# Mutating a minibinder against a Bet v I/Major latex protein domain-containing protein

The target was a Bet v I/Major latex protein domain-containing protein from Euphorbiaceae.

Target sequence: MGFATYDMEISSPVPAAELFRAIVVDAETFLPKIFPQVIASHVTIEGDGGPGTIKQINSSDGKYVKERTDAIDREKFMYAYTAIEGEVLANTFEKISYEFSFGASPDGGSICKSSTKYYSISDTEIKKEEIEARKQNALAMFKVIEEYLLENPDAIN

Starting binder: MSKREAARYVLIYFVAAELLKLGNFDDYDFIRELAKEYVEEEGLDEITEEDVEKIVKIIKRMFERNR

Backbone model:
Amino acid sequence: MGFATYDMEISSPVPAAELFRAIVVDAETFLPKIFPQVIASHVTIEGDGGPGTIKQINSSDGKYVKERTDAIDREKFMYAYTAIEGEVLANTFEKISYEFSFGASPDGGSICKSSTKYYSISDTEIKKEEIEARKQNALAMFKVIEEYLLENPDAIN
Amino acid sequence: MSKREAARYVLIYFVAAELLKLGNFDDYDFIRELAKEYVEEEGLDEITEEDVEKIVKIIKRMFERNR
Repeated sequence: MGFATYDMEISSPVPAAELFRAIVVDAETFLPKIFPQVIASHVTIEGDGGPGTIKQINSSDGKYVKERTDAIDREKFMYAYTAIEGEVLANTFEKISYEFSFGASPDGGSICKSSTKYYSISDTEIKKEEIEARKQNALAMFKVIEEYLLENPDAIN
Repeated sequence: MSKREAARYVLIYFVAAELLKLGNFDDYDFIRELAKEYVEEEGLDEITEEDVEKIVKIIKRMFERNR
């Protein structure tokens, strides 16, 4: 089984702890709140939030994804998870593994580093355009979350 | 969060995702027309013309923060 890795780095004026809380700690309530036309629900179906936890994200269009938590580090603001089932795999990928962390920047904001590994089904060709589109959608979601937190500085308390 | 406020963030998401795909962040008129198309297609009846103008400015600022 082969895989392709795609990395991204983006800076934000939002502090690392706030991003981590919104995107990881409070994801089940926060994400459906700000993306109600996209995310119908984000729930834990097995586990306690640590490694091995299974989450299900149900899209507003009736599709879903199941994600397994691989690692969480609340001190380093790092989270890793793997999409193991759902439309996101597109009959192209056996699984997709995501890892990201938020570091502090000198100006009071943060630097987000992410690494995504796409594990292809045996002989399936991975199209670069498809990967790029997925990166662009993820960046758009990050920018919306960032904008919301800037407009609502008390949202994560 | 109000229904109108939620619709604003969803509209920003759809427009931003499309602009990233196209690589065109500087055409104010294009961004405005794209936003209007998504309002109609997604049935975001709460969104006013004033909201669209605010959203266009937010989107341009959003990508001027670079990367």

All structures and effects on binding below were computational predictions, and none was measured.

## 1. F14I and L20Q

Both mutations fell in binder helix 1, where F14 grazed target V38 and L20 lay against target Q136, L139 and A140, with a backbone hydrogen bond to Q136. With F14I and L20Q, the binder was predicted to grip the target far worse than the starting design, which remained the current lead. No reliable bound arrangement emerged, so neither mutation could be singled out.

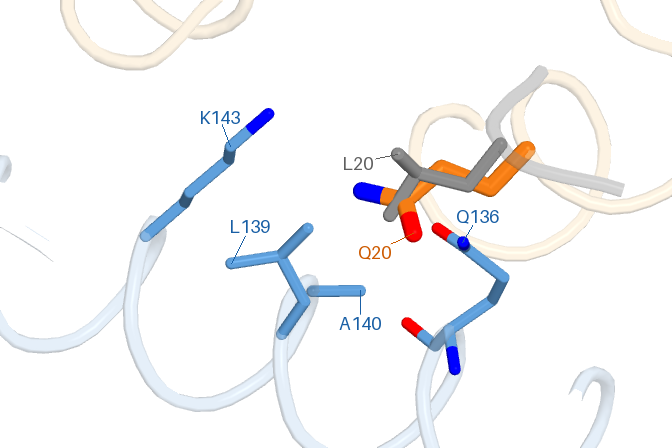
L20Q beside target Q136, L139, A140 and K143, with the old side chain in gray, the new one in orange and target residues in blue. Throughout, dashed lines are the polar contacts of just the one model drawn; some don't hold up in repeat predictions, and the text doesn't count them.

## 2. R65V

R65, in binder helix 3, formed salt bridges with target E146 and E147 and touched P13, but also sat near the like-charged target K143. Under the R65V variant, the modelled interaction was essentially unaffected, and the current lead stayed. Valine made no lasting contact. Relief from charge repulsion may have offset the lost salt bridges.

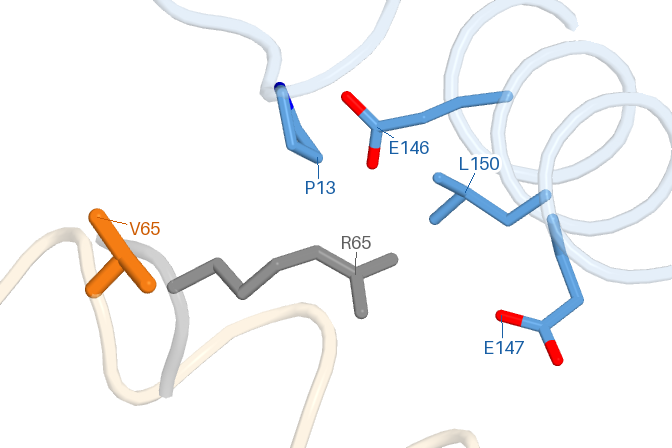
R65V with target P13, E146, E147 and L150.

## 3. A6Q and N66H

A6, in binder helix 1, rested on target P36, while N66, in helix 3, only brushed target K143. After A6Q and N66H, the predicted affinity was higher, and this candidate became the current lead. Q6 kept the P36 contact and hydrogen-bonded to the backbone of target K33, while H66 reached target L139. Either larger side chain could have helped secure its part of the interface.

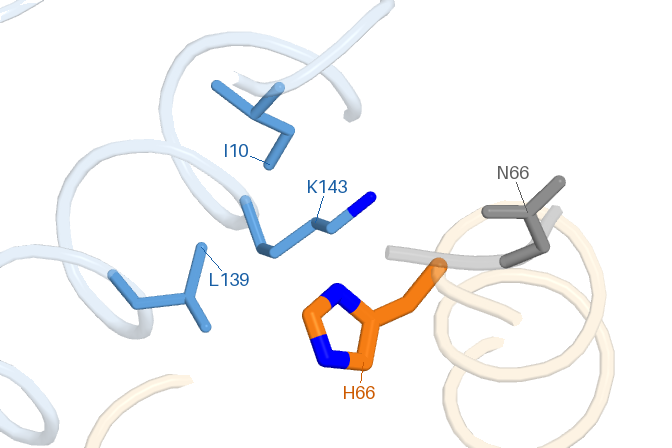
N66H with target I10, L139 and K143.

## 4. L20T

Binder L20 covered Q136, L139 and A140 on the target helix and had a backbone hydrogen bond to Q136. With L20T, the computed grip was much weaker, and the mutation was dropped. Threonine touched only Q136. Binder Y9 and Y13 lost contact with target V144 and A140, respectively, although helix 3 gained contacts. Threonine was probably too short to span this site, and its branching near the backbone also suits helices poorly.

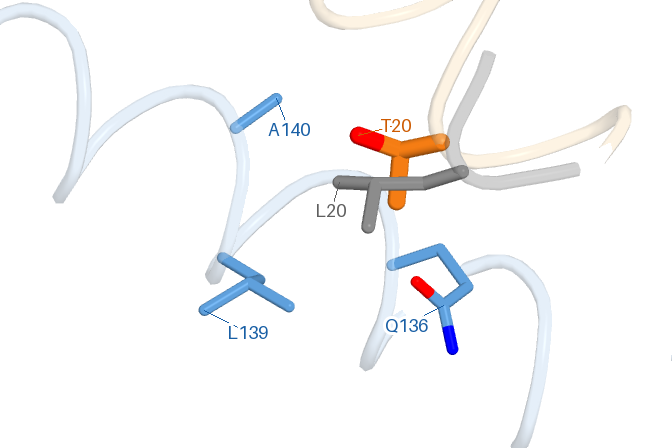
L20T with target Q136, L139 and A140.

## 5. Y9L and K21L

In binder helix 1, Y9 nestled against target V144, Y148 and E151 and hydrogen-bonded to E151 and N152, while K21 skimmed target Q136 and N137. Under the Y9L and K21L variant, interaction was predicted to be strongly disfavoured, and neither was kept.

L9 touched target I34 and Y148, and L21 touched target A133 and Q136. The tyrosine's hydrogen bonds vanished, as did the links from binder Q6, R8 and L20 to target K33, E151 and Q136, respectively. Losing Y9 plausibly loosened the helix's hold, though K21L may have contributed.

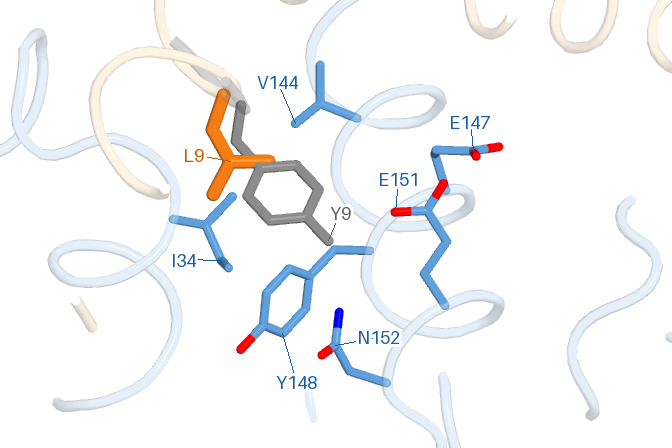
Y9L with target I34, V144, E147, Y148, E151 and N152.

## 6. Y9M

This candidate changed only binder Y9, whose ring met target V144 and Y148 and which hydrogen-bonded to target E151 and N152. After Y9M, the expected affinity was far lower, so tyrosine stayed. Methionine still reached V144 and Y148 but could not replace the hydrogen bonds, and the same polar links from binder Q6, R8 and L20 disappeared. Hydrophobic contact alone seemed insufficient here.

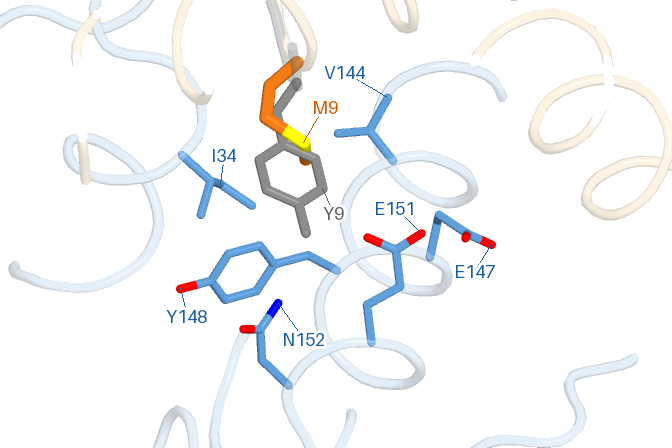
Y9M with target I34, V144, E147, Y148, E151 and N152.

## 7. Y13F and M62I

Y13, in binder helix 1, sat among target F35, V38, A140, M141 and V144, and M62, in helix 3, leaned on target K143. With Y13F and M62I, the binder was predicted to hold the target far less well, and the pair was discarded. F13 kept F35, A140 and M141, and I62 still met K143, but binder R8 lost its salt bridge to target E151. This candidate alone could not show which mutation mattered.

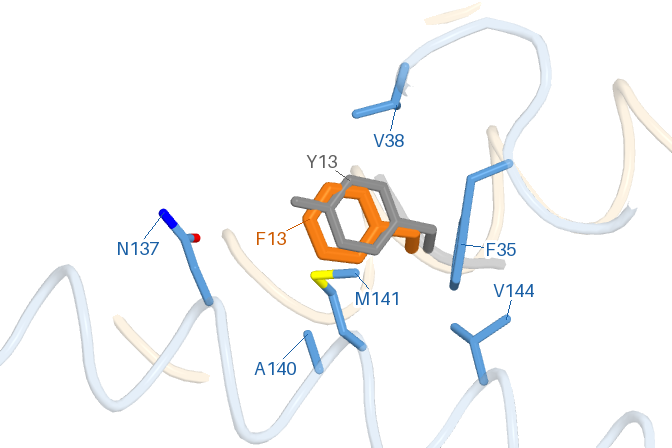
Y13F, made alongside M62I, with target F35, V38, N137, A140, M141 and V144.

## 8. Y13F

Y13F was next made alone, removing just the hydroxyl from the binder ring that lay among target F35, V38, A140, M141 and V144. Under this variant, the computed interaction was about the same, and the current lead kept Y13. Phenylalanine preserved all those contacts, suggesting that the ring did the work in this hydrophobic patch. The previous loss therefore pointed to M62I, alone or in combination with Y13F.

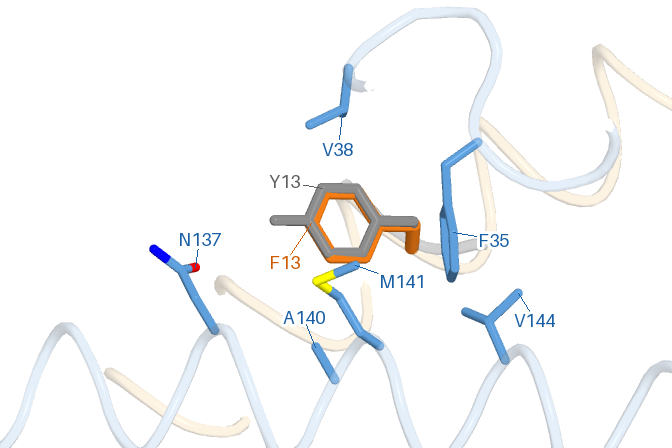
Y13F with target F35, V38, N137, A140, M141 and V144.

## 9. E42W

E42, in binder helix 2, had only a marginal contact with Q37 in a target loop. After E42W, the predicted affinity was lower, and the mutation was not retained. Tryptophan found no stable partner on the target. The contacts did not explain the decline, though a large hydrophobic ring may have been ill suited to this peripheral position.

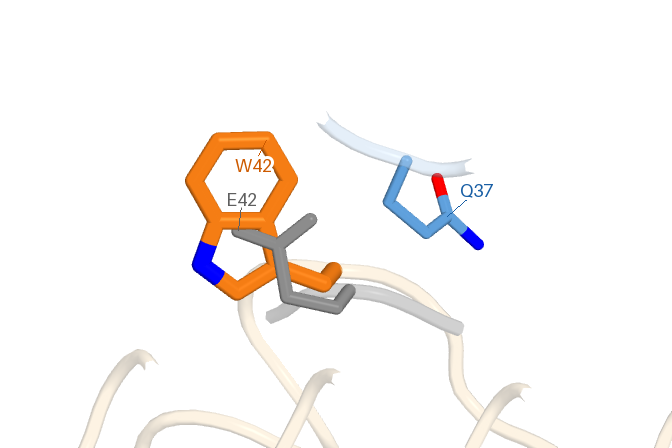
E42W with target Q37.

## 10. A17Y

A17, in binder helix 1, scarcely reached target N137 and A140. With A17Y, the modelled grip was better, and this candidate became the current lead. Tyrosine lay across target Q136, N137 and A140. Binder Y13 gained a hydrogen bond to target N137 while leaving V38, and binder Y9 picked up target I34. The ring likely filled space that alanine had left empty.

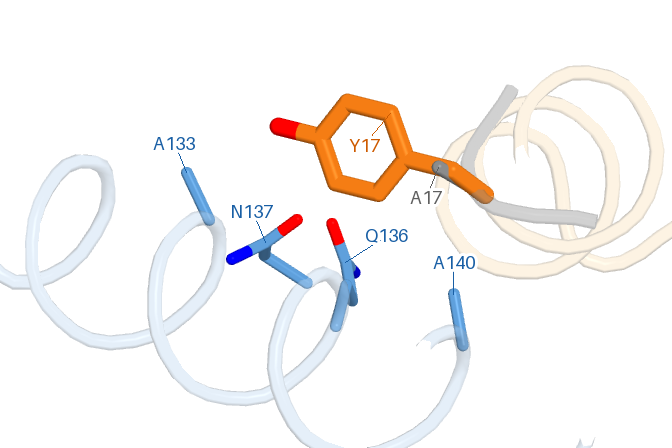
A17Y with target A133, Q136, N137 and A140.

## 11. M1L

M1, in the binder's N-terminal loop, touched target K33 and Y148. Under the M1L variant, interaction was predicted to be heavily disfavoured, and methionine was kept. Leucine met the same residues, but binder Q6 lost its hydrogen bond to target K33, Y9 left target I34, and Y17 left target A140. The branched side chain may have shifted how helix 1 sat, although the local contacts did not account for so large a loss.

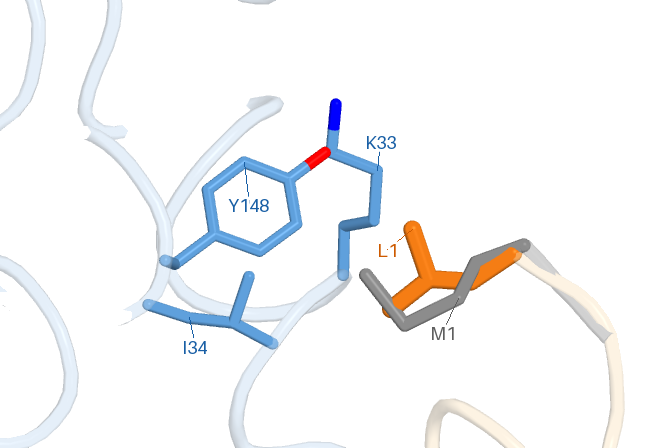
M1L with target K33, I34 and Y148.

## 12. A16M

A16, in binder helix 1, sat against target A140. After A16M, the computed affinity was lower, and the current lead was unchanged. Methionine reached target K143 as well as A140, and binder I12, Y13 and M62 gained contacts, but binder Y17 lost target A140. The long side chain may have crowded the neighbouring ring, outweighing the added contacts.

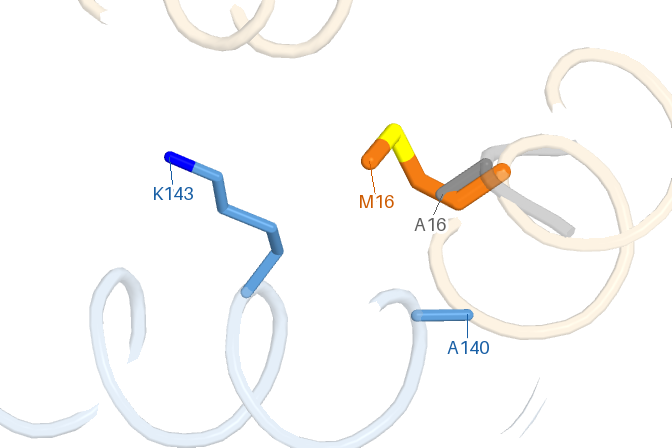
A16M with target A140 and K143.

## 13. Y9N and Y17S

Binder Y9 touched target I34, V144, Y148 and E151 and hydrogen-bonded to E151 and N152, while binder Y17 covered target Q136, N137 and A140. With Y9N and Y17S, the predicted grip was far worse, and both tyrosines stayed. The binder had no dependable placement on the target. Small polar residues presumably lacked the reach and surface of the rings, though the effects could not be separated.

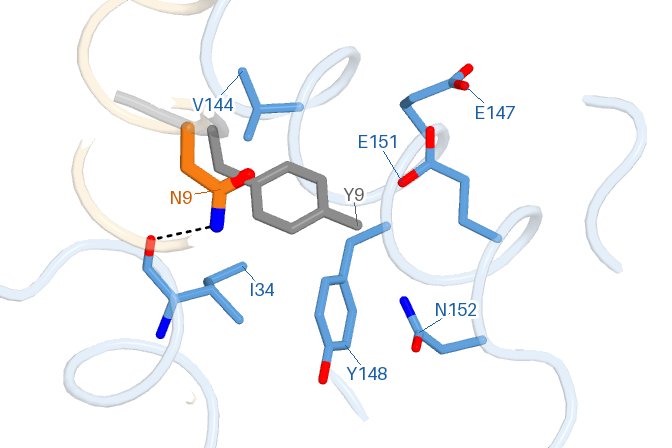
Y9N with target I34, V144, E147, Y148, E151 and N152.

## 14. I58L and M62R

In binder helix 3, I58 touched target E147, and M62 lay against target K143 with a backbone hydrogen bond to it. Under the I58L and M62R variant, the modelled interaction was strongly disfavoured, and neither mutation went forward. The complex was too uncertain to assign contacts. Arginine beside K143 could have been repelled, but I58L was not tested separately.

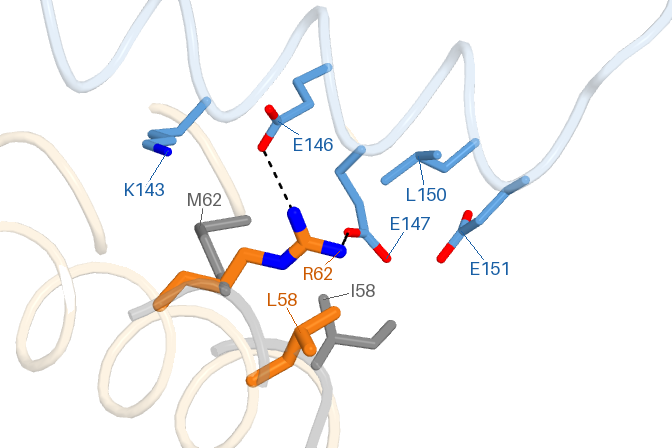
M62R and I58L with target K143, E146, E147, L150 and E151.

## 15. L20E

Binder L20 rested on target Q136, L139 and A140. After L20E, the predicted affinity was higher, and this candidate became the current lead. Glutamate kept those contacts and added a salt bridge to target K143. Helix 3 gained contacts with target E147 and L150, while binder Y9 and Y17 gave up some packing.

Glutamate probably supplied both the reach that threonine lacked and a charge complementary to K143. The similarly sized glutamine had no such charge, although its result was confounded by F14I.

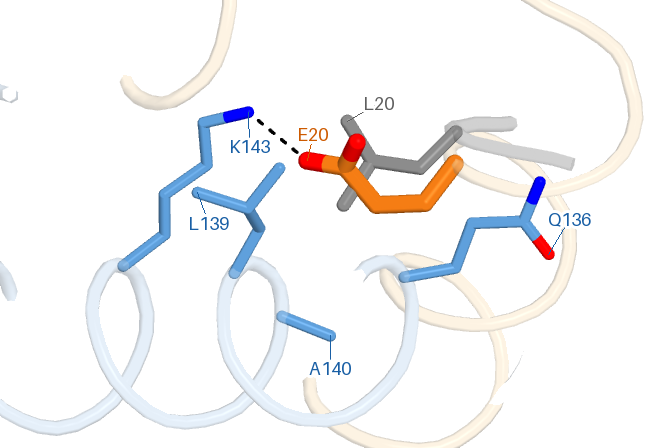
L20E with target Q136, L139, A140 and K143.

## 16. Q6L and K21V

In binder helix 1, Q6 hydrogen-bonded to the backbone of target K33, and K21 touched target Q136. With Q6L and K21V, the binder was expected to grip far more weakly, and the pair was set aside. No trustworthy complex was obtained. Leucine could not supply glutamine's side-chain hydrogen bond, and valine tends to destabilise helices, so either might have been responsible.

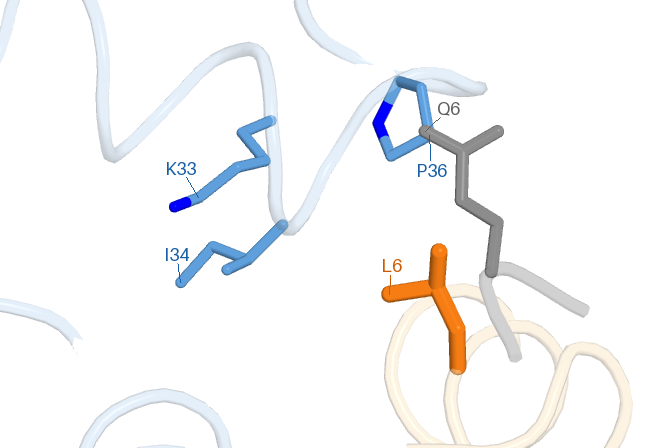
Q6L with target K33, I34 and P36.

## 17. A16V and I58T

Binder A16 met target A140 from helix 1, and binder I58 met target E147 from helix 3. Under the A16V and I58T variant, interaction was predicted to be favoured, and this candidate became the current lead.

Both new residues kept the same partners. Binder Y9 regained target I34 and binder Y13 reached target Q37, while binder E20 left target A140. Compact valine may have fitted where methionine was too long, and polar threonine may have suited the acidic E147, but neither was tested alone.

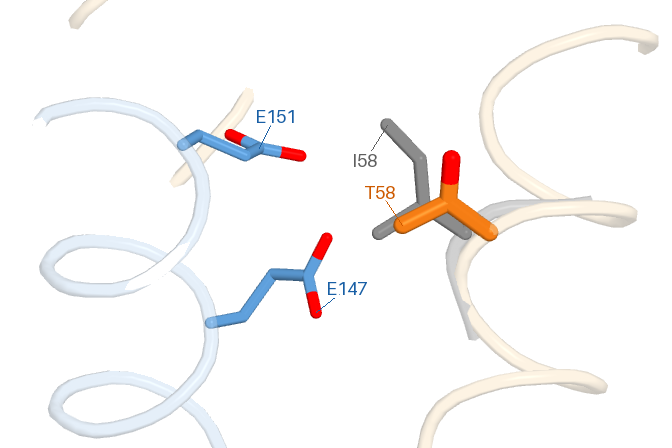
I58T with target E147 and E151.

## 18. E5G and Y17W

In binder helix 1, E5 had no persistent target contact, while Y17 lay on target Q136, N137 and A140. After E5G and Y17W, the computed affinity was much lower, and the current lead stood. G5 likewise made no stable contact, and W17 merely grazed target N137. Binder Y9 and Y13 lost target I34 and Q37, respectively. Tryptophan may have been too bulky, or glycine may have weakened the helix.

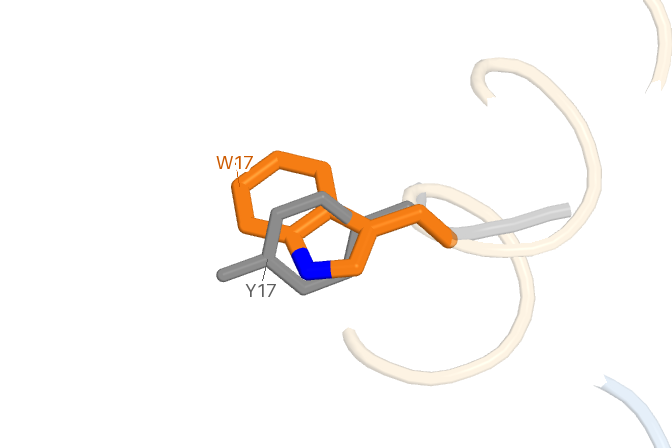
Y17W, with the old binder overlaid on the new pose and no target residue near enough to be drawn.

## The final design

Candidate 17 was the best overall, carrying A6Q, A16V, A17Y, L20E, I58T and N66H. Its interface was modelled with confidence, and it was predicted to bind far better than the starting design.

Final binder: MSKREQARYVLIYFVVYELEKLGNFDDYDFIRELAKEYVEEEGLDEITEEDVEKIVKTIKRMFERHR

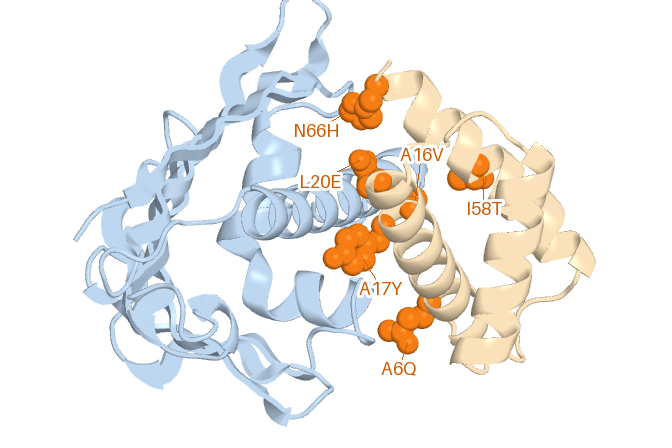
The final complex, with the target in pale blue, the binder in pale orange and side chains that differ from the start as orange spheres.

## What this target wants from a binder

The predictions favoured binder helix 1 bridging the target's K33–V38 segment and its Q136–N152 stretch. Binder position 9 suited tyrosine, which combined packing on target Y148 with hydrogen bonds to target E151 and N152. Position 13 accepted either aromatic ring tried against target F35 and M141, although phenylalanine was tested only before Y13 gained its bond to target N137. Position 17 preferred tyrosine to alanine, position 20 a glutamate able to reach target K143, and position 16 a compact side chain opposite target A140. Near the binder's N-terminus, the favoured design kept M1 and a glutamine at 6 bonded to the target K33 backbone.

Binder helix 3 lay along target K143, E146 and E147, with T58, M62 and H66 in the favoured combination. Q6, V16, T58 and H66 were supported only as members of pairs, and R65 appeared replaceable in the starting design.

The predictions argued against leucine at binder position 1, methionine at 9 or 16, threonine at 20 and tryptophan at 42. Replacing M62 or K21 also fared badly, though always alongside another mutation.